Mutations in a minibinder designed against Trichoderma noranthrone monooxygenase

The target is noranthrone monooxygenase from Trichoderma, possibly a single domain of the enzyme. The site is a largely hydrophobic surface formed by helices and a loop tryptophan.

Target sequence: MNLSGPPLALVATGAIGSAWLSGAIISFSIGGAPAAAAVNQSSAKIWAELYKRGAASMPKFAVGTSLAYILAAYSAYGSGRPWGSYLGASACVLSIVPYTLTVMKDVNGSLHQEAGRDASEETQVSRVRVKGLLDRWITLNLVRGLLPLAGTALGCFAFYHEGF

Starting design: GPPPPEAEEANERQLKRALVAALTQLLQALKIIIEQLEEDGDDDEDDQAIYAISVSVYDAASAEKAKLLEELAQ

Modelled complex:
Amino acid sequence: MNLSGPPLALVATGAIGSAWLSGAIISFSIGGAPAAAAVNQSSAKIWAELYKRGAASMPKFAVGTSLAYILAAYSAYGSGRPWGSYLGASACVLSIVPYTLTVMKDVNGSLHQEAGRDASEETQVSRVRVKGLLDRWITLNLVRGLLPLAGTALGCFAFYHEGF
Amino acid sequence: GPPPPEAEEANERQLKRALVAALTQLLQALKIIIEQLEEDGDDDEDDQAIYAISVSVYDAASAEKAKLLEELAQ
Repeated sequence: MNLSGPPLALVATGAIGSAWLSGAIISFSIGGAPAAAAVNQSSAKIWAELYKRGAASMPKFAVGTSLAYILAAYSAYGSGRPWGSYLGASACVLSIVPYTLTVMKDVNGSLHQEAGRDASEETQVSRVRVKGLLDRWITLNLVRGLLPLAGTALGCFAFYHEGF
Repeated sequence: GPPPPEAEEANERQLKRALVAALTQLLQALKIIIEQLEEDGDDDEDDQAIYAISVSVYDAASAEKAKLLEELAQ
């Protein structure tokens, strides 16, 4: 059975959304956080500004993407089509939340603590510490960005097996 | 042909359990968004609109989860 109309729109929205979300998250590891790390002073404050902007937008994209996948699963079930991969894709996208709150909890907390340090209190030791925290954050965030990409793979896999 | 009634009931219950899990994850993410917007206050019109939509989706997802849990208990 070929997908058409609203069910196709839901699957496409999910797959495009999770791929875009993956790229947006990974871009912080490729560009944003390394740029913050490249300056000698106030690196943590720059990171905190990037974090604020990411925290303002990325959860919203994750929710919108996961909702599209959940609705695609409802549509698939109602039409007698396989639904499990769509819910798996939703789980992959939303897993960035527990990953952030657990795996990244300590590094995020430490970077926020450093960002709160008055600029007059920065030392060479504190700057070295921030560079190390940013290196660790870049690595952990790269892994976080792969979670929605796994969702894209599942969504595309489900679409491929439905449409052909 | 169609699956036996027992197999279809088992498949439907499996779907409902998976949907409860998915909606639970969605509600957790929505809670983070809502709490962030409440902490930042009502700074502009875009934040107010996102807040209203987020609360509306949260309430709908909560109601759907509750409905599914009732159906699973029967």

The 74-residue binder meets the site mainly through its first helix, with support from its second. All structures and binding changes are computed, not measured, and reflect how a predictive model judges each variant's interface. Each mutant is made from the running best, initially the starting design, and is compared with it. Mutations are carried forward only where stated.

(1) Binder Glu64 to Met alters a second-helix residue that lies against target Tyr74 and hydrogen bonds to it. The mutant is a far poorer predicted binder. It cannot be placed reliably on the target. Methionine lacks the carboxylate that can accept a hydrogen bond from a tyrosine hydroxyl, and loss of that bond is a likely cause.

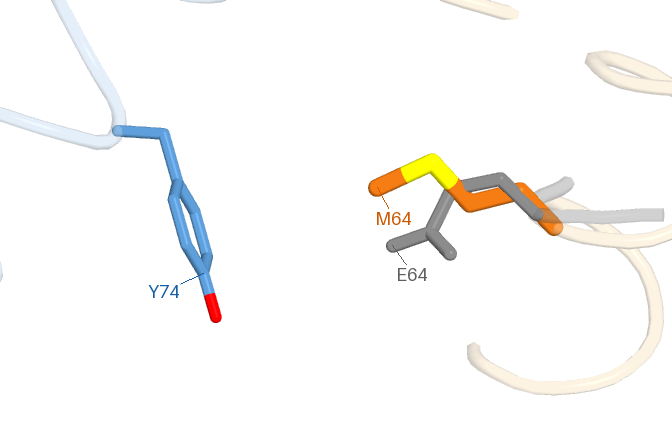
Binder Glu64 to Met, with the old side chain in gray, the new one in orange and target Tyr74 in blue. These views use one predicted model apiece and draw its polar contacts as dashes; the discussion ignores those that don't recur across predictions.

(2) Binder Gln25 to Val changes a first-helix residue that rests on target Ala91 and Leu94. The calculation strongly disfavors the mutation. No dependable complex emerges, perhaps because the short, branched valine has neither the reach nor the polar amide of glutamine.

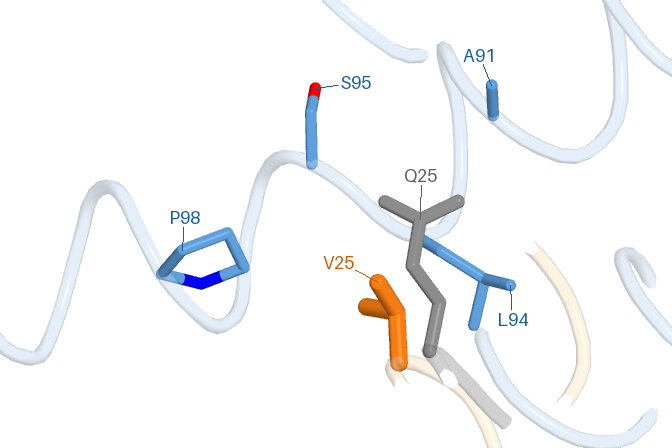
Binder Gln25 to Val, with target Ala91, Leu94, Ser95 and Pro98.

(3) Binder Leu19 to Pro replaces a first-helix side chain in contact with target Tyr74 and Leu87. This is predicted to weaken binding greatly. The binder's position becomes uncertain. Proline offers less hydrophobic surface and has no backbone amide hydrogen, so it probably disturbs both the local packing and the helix that carries most of the interface.

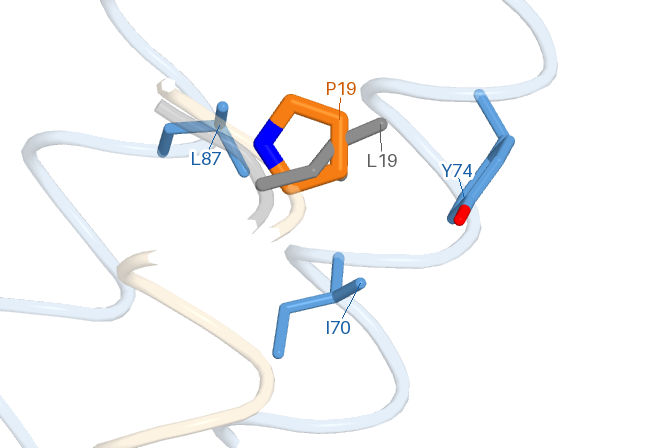
Binder Leu19 to Pro, overlaid on the earlier design's pose, with target Ile70, Tyr74 and Leu87.

(4) Binder Ala22 to Met lengthens a first-helix side chain that touches target Ile70. The modelled interaction gets much weaker. The calculation settles on no clear binding arrangement, and one possible reading is that methionine is too long for the space between the two proteins here.

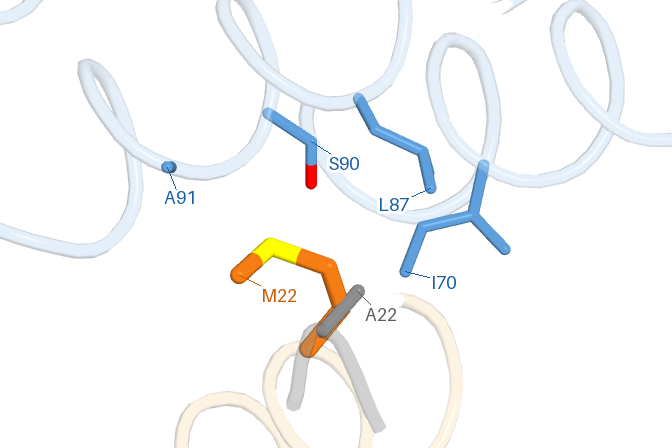
Binder Ala22 to Met, with target Ile70, Leu87, Ser90 and Ala91.

(5) Binder Ala22 to Val puts a branched side chain in place of the same alanine beside target Ile70. The mutant is a far better predicted binder and becomes the running best. Val22 keeps the Ile70 contact and also reaches target Leu87. Elsewhere, binder Asn11 gains a hydrogen bond to target Trp83, binder Gln28 meets target Val97, and binder Gln36 hydrogen bonds to the backbone of target Ala55, while binder Ala18 loses contact with Trp83. Taken with the methionine result, this suggests a small hydrophobic space that alanine underfills and valine fits.

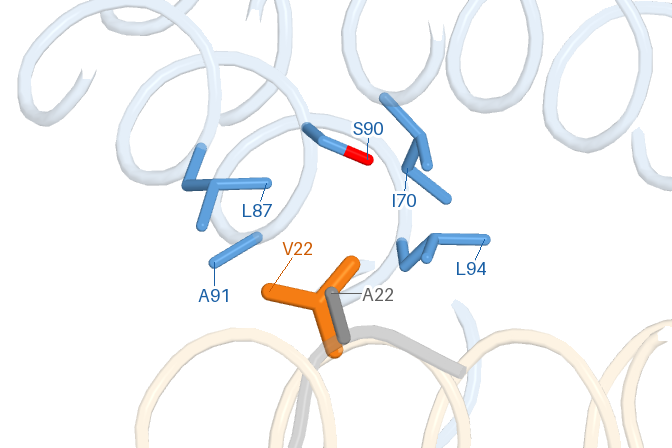
Binder Ala22 to Val, with target Ile70, Leu87, Ser90, Ala91 and Leu94.

(6) Binder Leu30 to Asp changes a first-helix residue that sits against target Val63. The mutation is predicted to be strongly deleterious. The model gives no trustworthy placement for the binder. A likely reason is the cost of stripping water from a carboxylate next to a valine, which offers no polar partner in return.

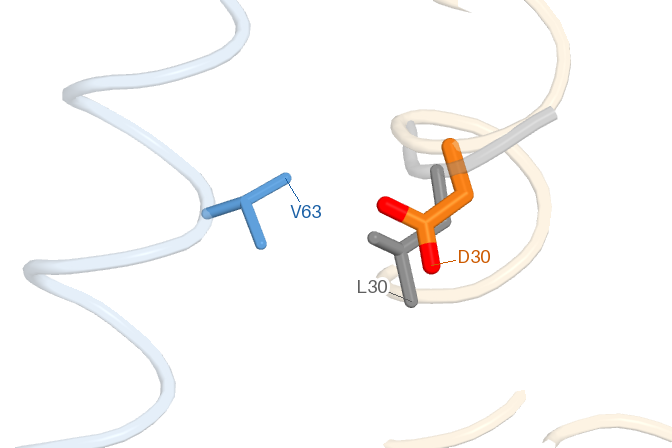
Binder Leu30 to Asp, with target Val63.

(7) Binder Glu64 to Pro substitutes the second-helix glutamate that hydrogen bonds to target Tyr74. The modelled interaction becomes far weaker. The bound arrangement is again poorly defined. Proline may distort the helix, but methionine, which suits helices, also fares badly here, so the missing hydrogen bond may be explanation enough.

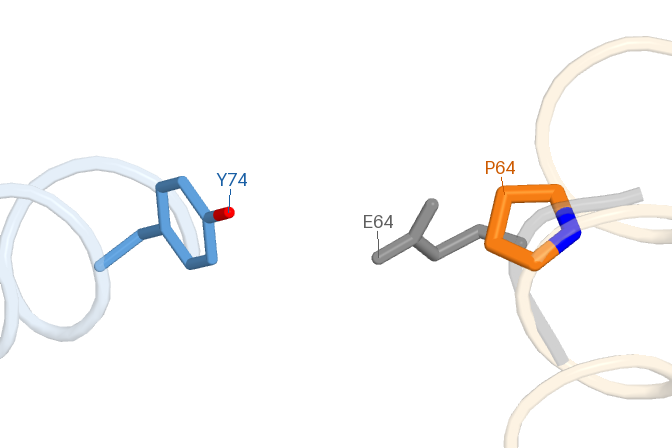
Binder Glu64 to Pro, with target Tyr74.

(8) Binder Leu15 to Asn and Leu68 to Met are made together. Leu15, in the first helix, lies against target Tyr77 and Trp83, whereas Leu68, in the second, only grazes target Tyr74. The pair is disfavored by the calculation. Asn15 retains Trp83 but not Tyr77, and Met68 has no consistent target contact. Binder Glu12 gains a hydrogen bond to Tyr77, and binder Glu64 settles against Tyr74. However, binder Asn11 and Gln14 lose their interactions with Trp83, and binder Gln25 loses a hydrogen bond that it makes to the target Ala91 backbone in the running best. Poorer coverage of the aromatic rings by a small polar residue is a plausible cause, though the two mutations are not tested separately.

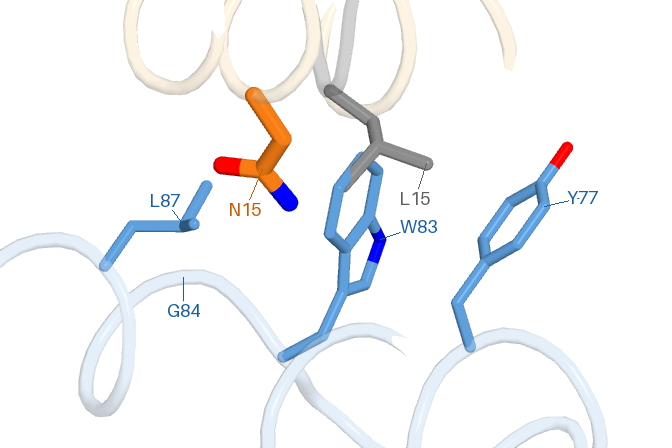
Binder Leu15 to Asn, with target Tyr77, Trp83, Gly84 and Leu87.

(9) Binder Gln48 to Lys adds a positive charge at a second-helix position with no persistent target contact. The mutation is predicted to be neutral and is not kept. Lysine does not engage the target either, which probably explains why so little changes.

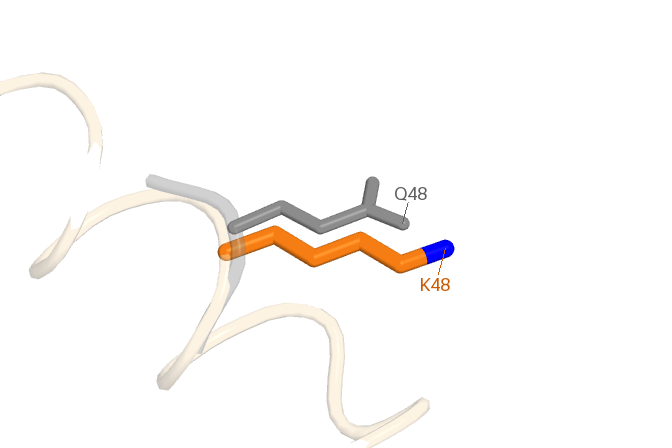
Binder Gln48 to Lys, with no target residue near enough to be drawn.

(10) Binder Glu64 to Leu exchanges the hydrogen-bonding partner of target Tyr74 for a branched hydrocarbon. The result is a much poorer predicted binder. Leu64 makes no lasting contact with the target, and binder Leu19 also loses its contact with Tyr74. Methionine, proline and leucine are all heavily disfavored here, which points to the polar interaction as the feature that matters.

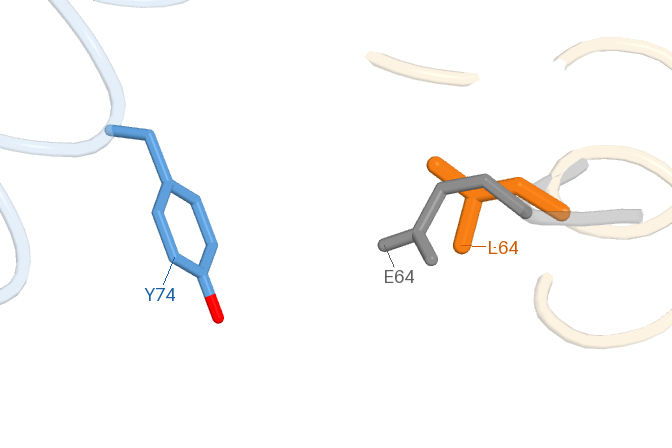
Binder Glu64 to Leu, with target Tyr74.

(11) Binder Ile32 to Val shortens a first-helix residue that lightly brushes target Val97 and Leu101. The calculation favors this mutant, which becomes the running best and carries both Val22 and Val32. The new valine remains at the margin of the interface, just reaching target Pro59 and Val97. These faint contacts do not explain the gain.

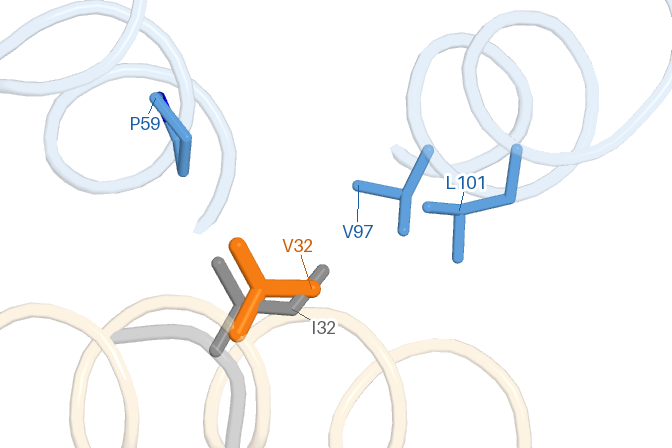
Binder Ile32 to Val, with target Pro59, Val97 and Leu101.

(12) Binder Gln14 to Ser and Leu15 to Phe alter neighbors in the first helix. Both original residues touch target Trp83, and Leu15 also touches target Tyr77. Together the mutations are predicted to strengthen binding, and both join the running best. Ser14 stays against Trp83, while Phe15 spans target Ala73, Tyr74, Tyr77, Trp83 and Leu87. Binder Asn11 and Ala18 also come to rest on Trp83. The phenyl ring may fill this aromatic patch more completely, and the smaller serine may make room, but neither mutation can be credited alone.

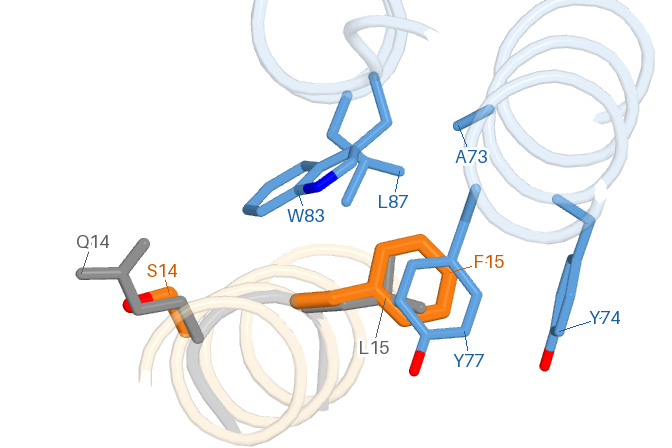
Binder Leu15 to Phe and Gln14 to Ser, with target Ala73, Tyr74, Tyr77, Trp83 and Leu87.

(13) Binder Ala29 to Trp enlarges a first-helix residue in slight contact with target Val63, Leu94 and Val97. The modelled interaction weakens sharply. Trp29 contacts target Pro59, Ala62, Val63, Leu94, Ile96 and Val97 and hydrogen bonds to the Leu94 backbone. Meanwhile, binder Gln25 loses both its packing and its hydrogen bond with target Ala91, and binder Gln28 leaves Val97. The indole seems to make its own contacts at the expense of its neighbors, perhaps by propping the helix away from the surface.

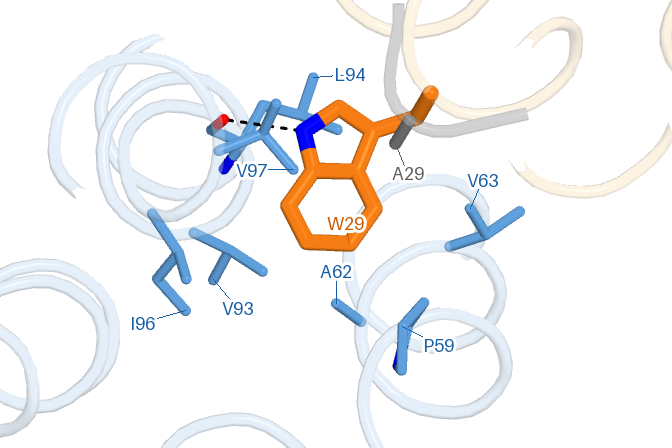
Binder Ala29 to Trp, with target Pro59, Ala62, Val63, Val93, Leu94, Ile96 and Val97.

(14) Binder Gln48 to Glu introduces a negative charge where the second-helix glutamine has no regular partner on the target. Predicted binding is essentially unchanged, and the running best keeps glutamine. Glu48 likewise forms no stable contact. Tolerance of either charge suggests that this position contributes little to the interface.

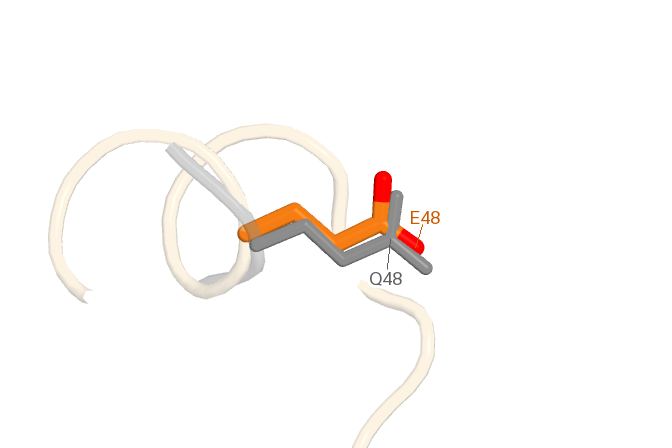
Binder Gln48 to Glu, with no target residue within drawing range.

(15) Binder Phe15 to Ile and Gln28 to Phe change separate parts of the first helix. Phe15 covers target Ala73, Tyr74, Tyr77, Trp83 and Leu87, and Gln28 lies on target Val97 and Pro98. The combination is strongly disfavored by the calculation. Ile15 keeps only Tyr77 and Trp83, Phe28 holds Val97 but trades Pro98 for target Leu101, and binder Glu64 gains packing against Tyr74. Reduced coverage of the aromatic patch would fit the other results at position 15, although Phe28 may be partly or wholly responsible.

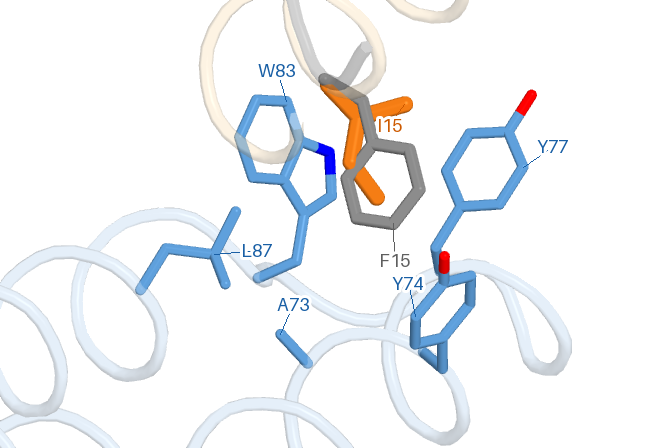
Binder Phe15 to Ile, with target Ala73, Tyr74, Tyr77, Trp83 and Leu87.

(16) Binder Ala18 to Ser adds a hydroxyl to a first-helix residue touching target Trp83. The calculation shows no real preference, so alanine stays. Ser18 maintains the Trp83 contact, presumably because it is small enough to occupy nearly the same space.

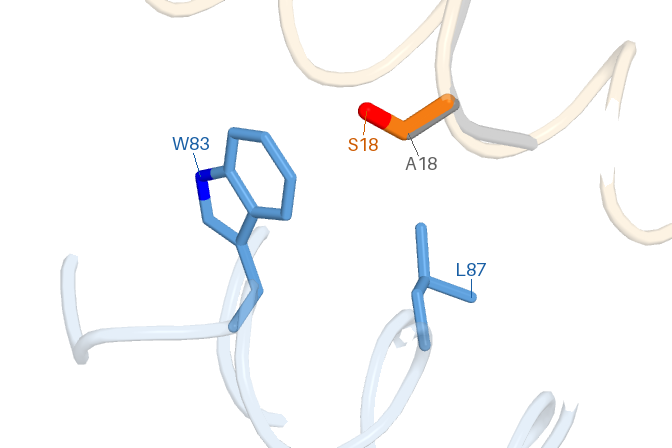
Binder Ala18 to Ser, with target Trp83 and Leu87.

(17) Binder Ala29 to Lys places a long, charged side chain where alanine skims target Val63, Leu94 and Val97. The mutation is predicted to weaken binding substantially. Lys29 lies against target Pro59, Val63 and Val97, and binder Glu64 adds packing with target Tyr74. Binder Gln25, however, again loses its packing and hydrogen bond with target Ala91, and binder Leu26 parts from Leu94. The resemblance to the tryptophan mutant suggests that size is the shared problem, with a charge in nonpolar surroundings a possible further cost.

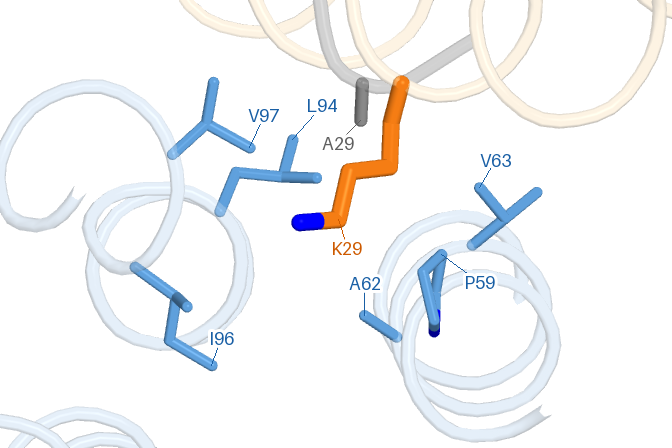
Binder Ala29 to Lys, with target Pro59, Ala62, Val63, Leu94, Ile96 and Val97.

The best design overall is mutant 12, a far better predicted binder than the starting design, with a confidently modelled interface. It carries Gln14 to Ser, Leu15 to Phe, Ala22 to Val and Ile32 to Val.

Final design: GPPPPEAEEANERSFKRALVAVLTQLLQALKVIIEQLEEDGDDDEDDQAIYAISVSVYDAASAEKAKLLEELAQ

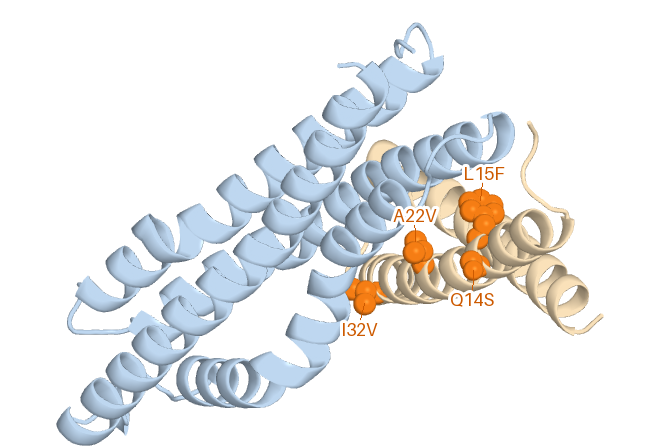
The whole final complex, with the target in pale blue, the binder in pale orange and the side chains that differ from the starting design as orange spheres.

Against this target, the predictions favor a helix that presents hydrophobic side chains of closely matched size. Binder Phe15, favored together with Ser14, covers the aromatic patch around target Tyr74, Tyr77 and Trp83. Binder Leu19 and the compact Val22 continue the packing across target Tyr74, Leu87 and Ile70, and binder Leu30 meets target Val63 alongside binder Leu26 and Ile33, which are not varied here. At the margin, valine is preferred to isoleucine at binder position 32. The predictions also favor retaining binder Glu64, which hydrogen bonds to target Tyr74, and binder Gln25, which in the final design hydrogen bonds to the backbone of target Ala91.

Binder position 18 accepts alanine or serine, and position 48 accepts either charge. The changes to avoid in the binder, according to the calculation, are proline at interface positions in the helices, a long side chain at 22, valine at 25, a large replacement for Ala29, an acidic residue at 30 and a nonpolar replacement for Glu64.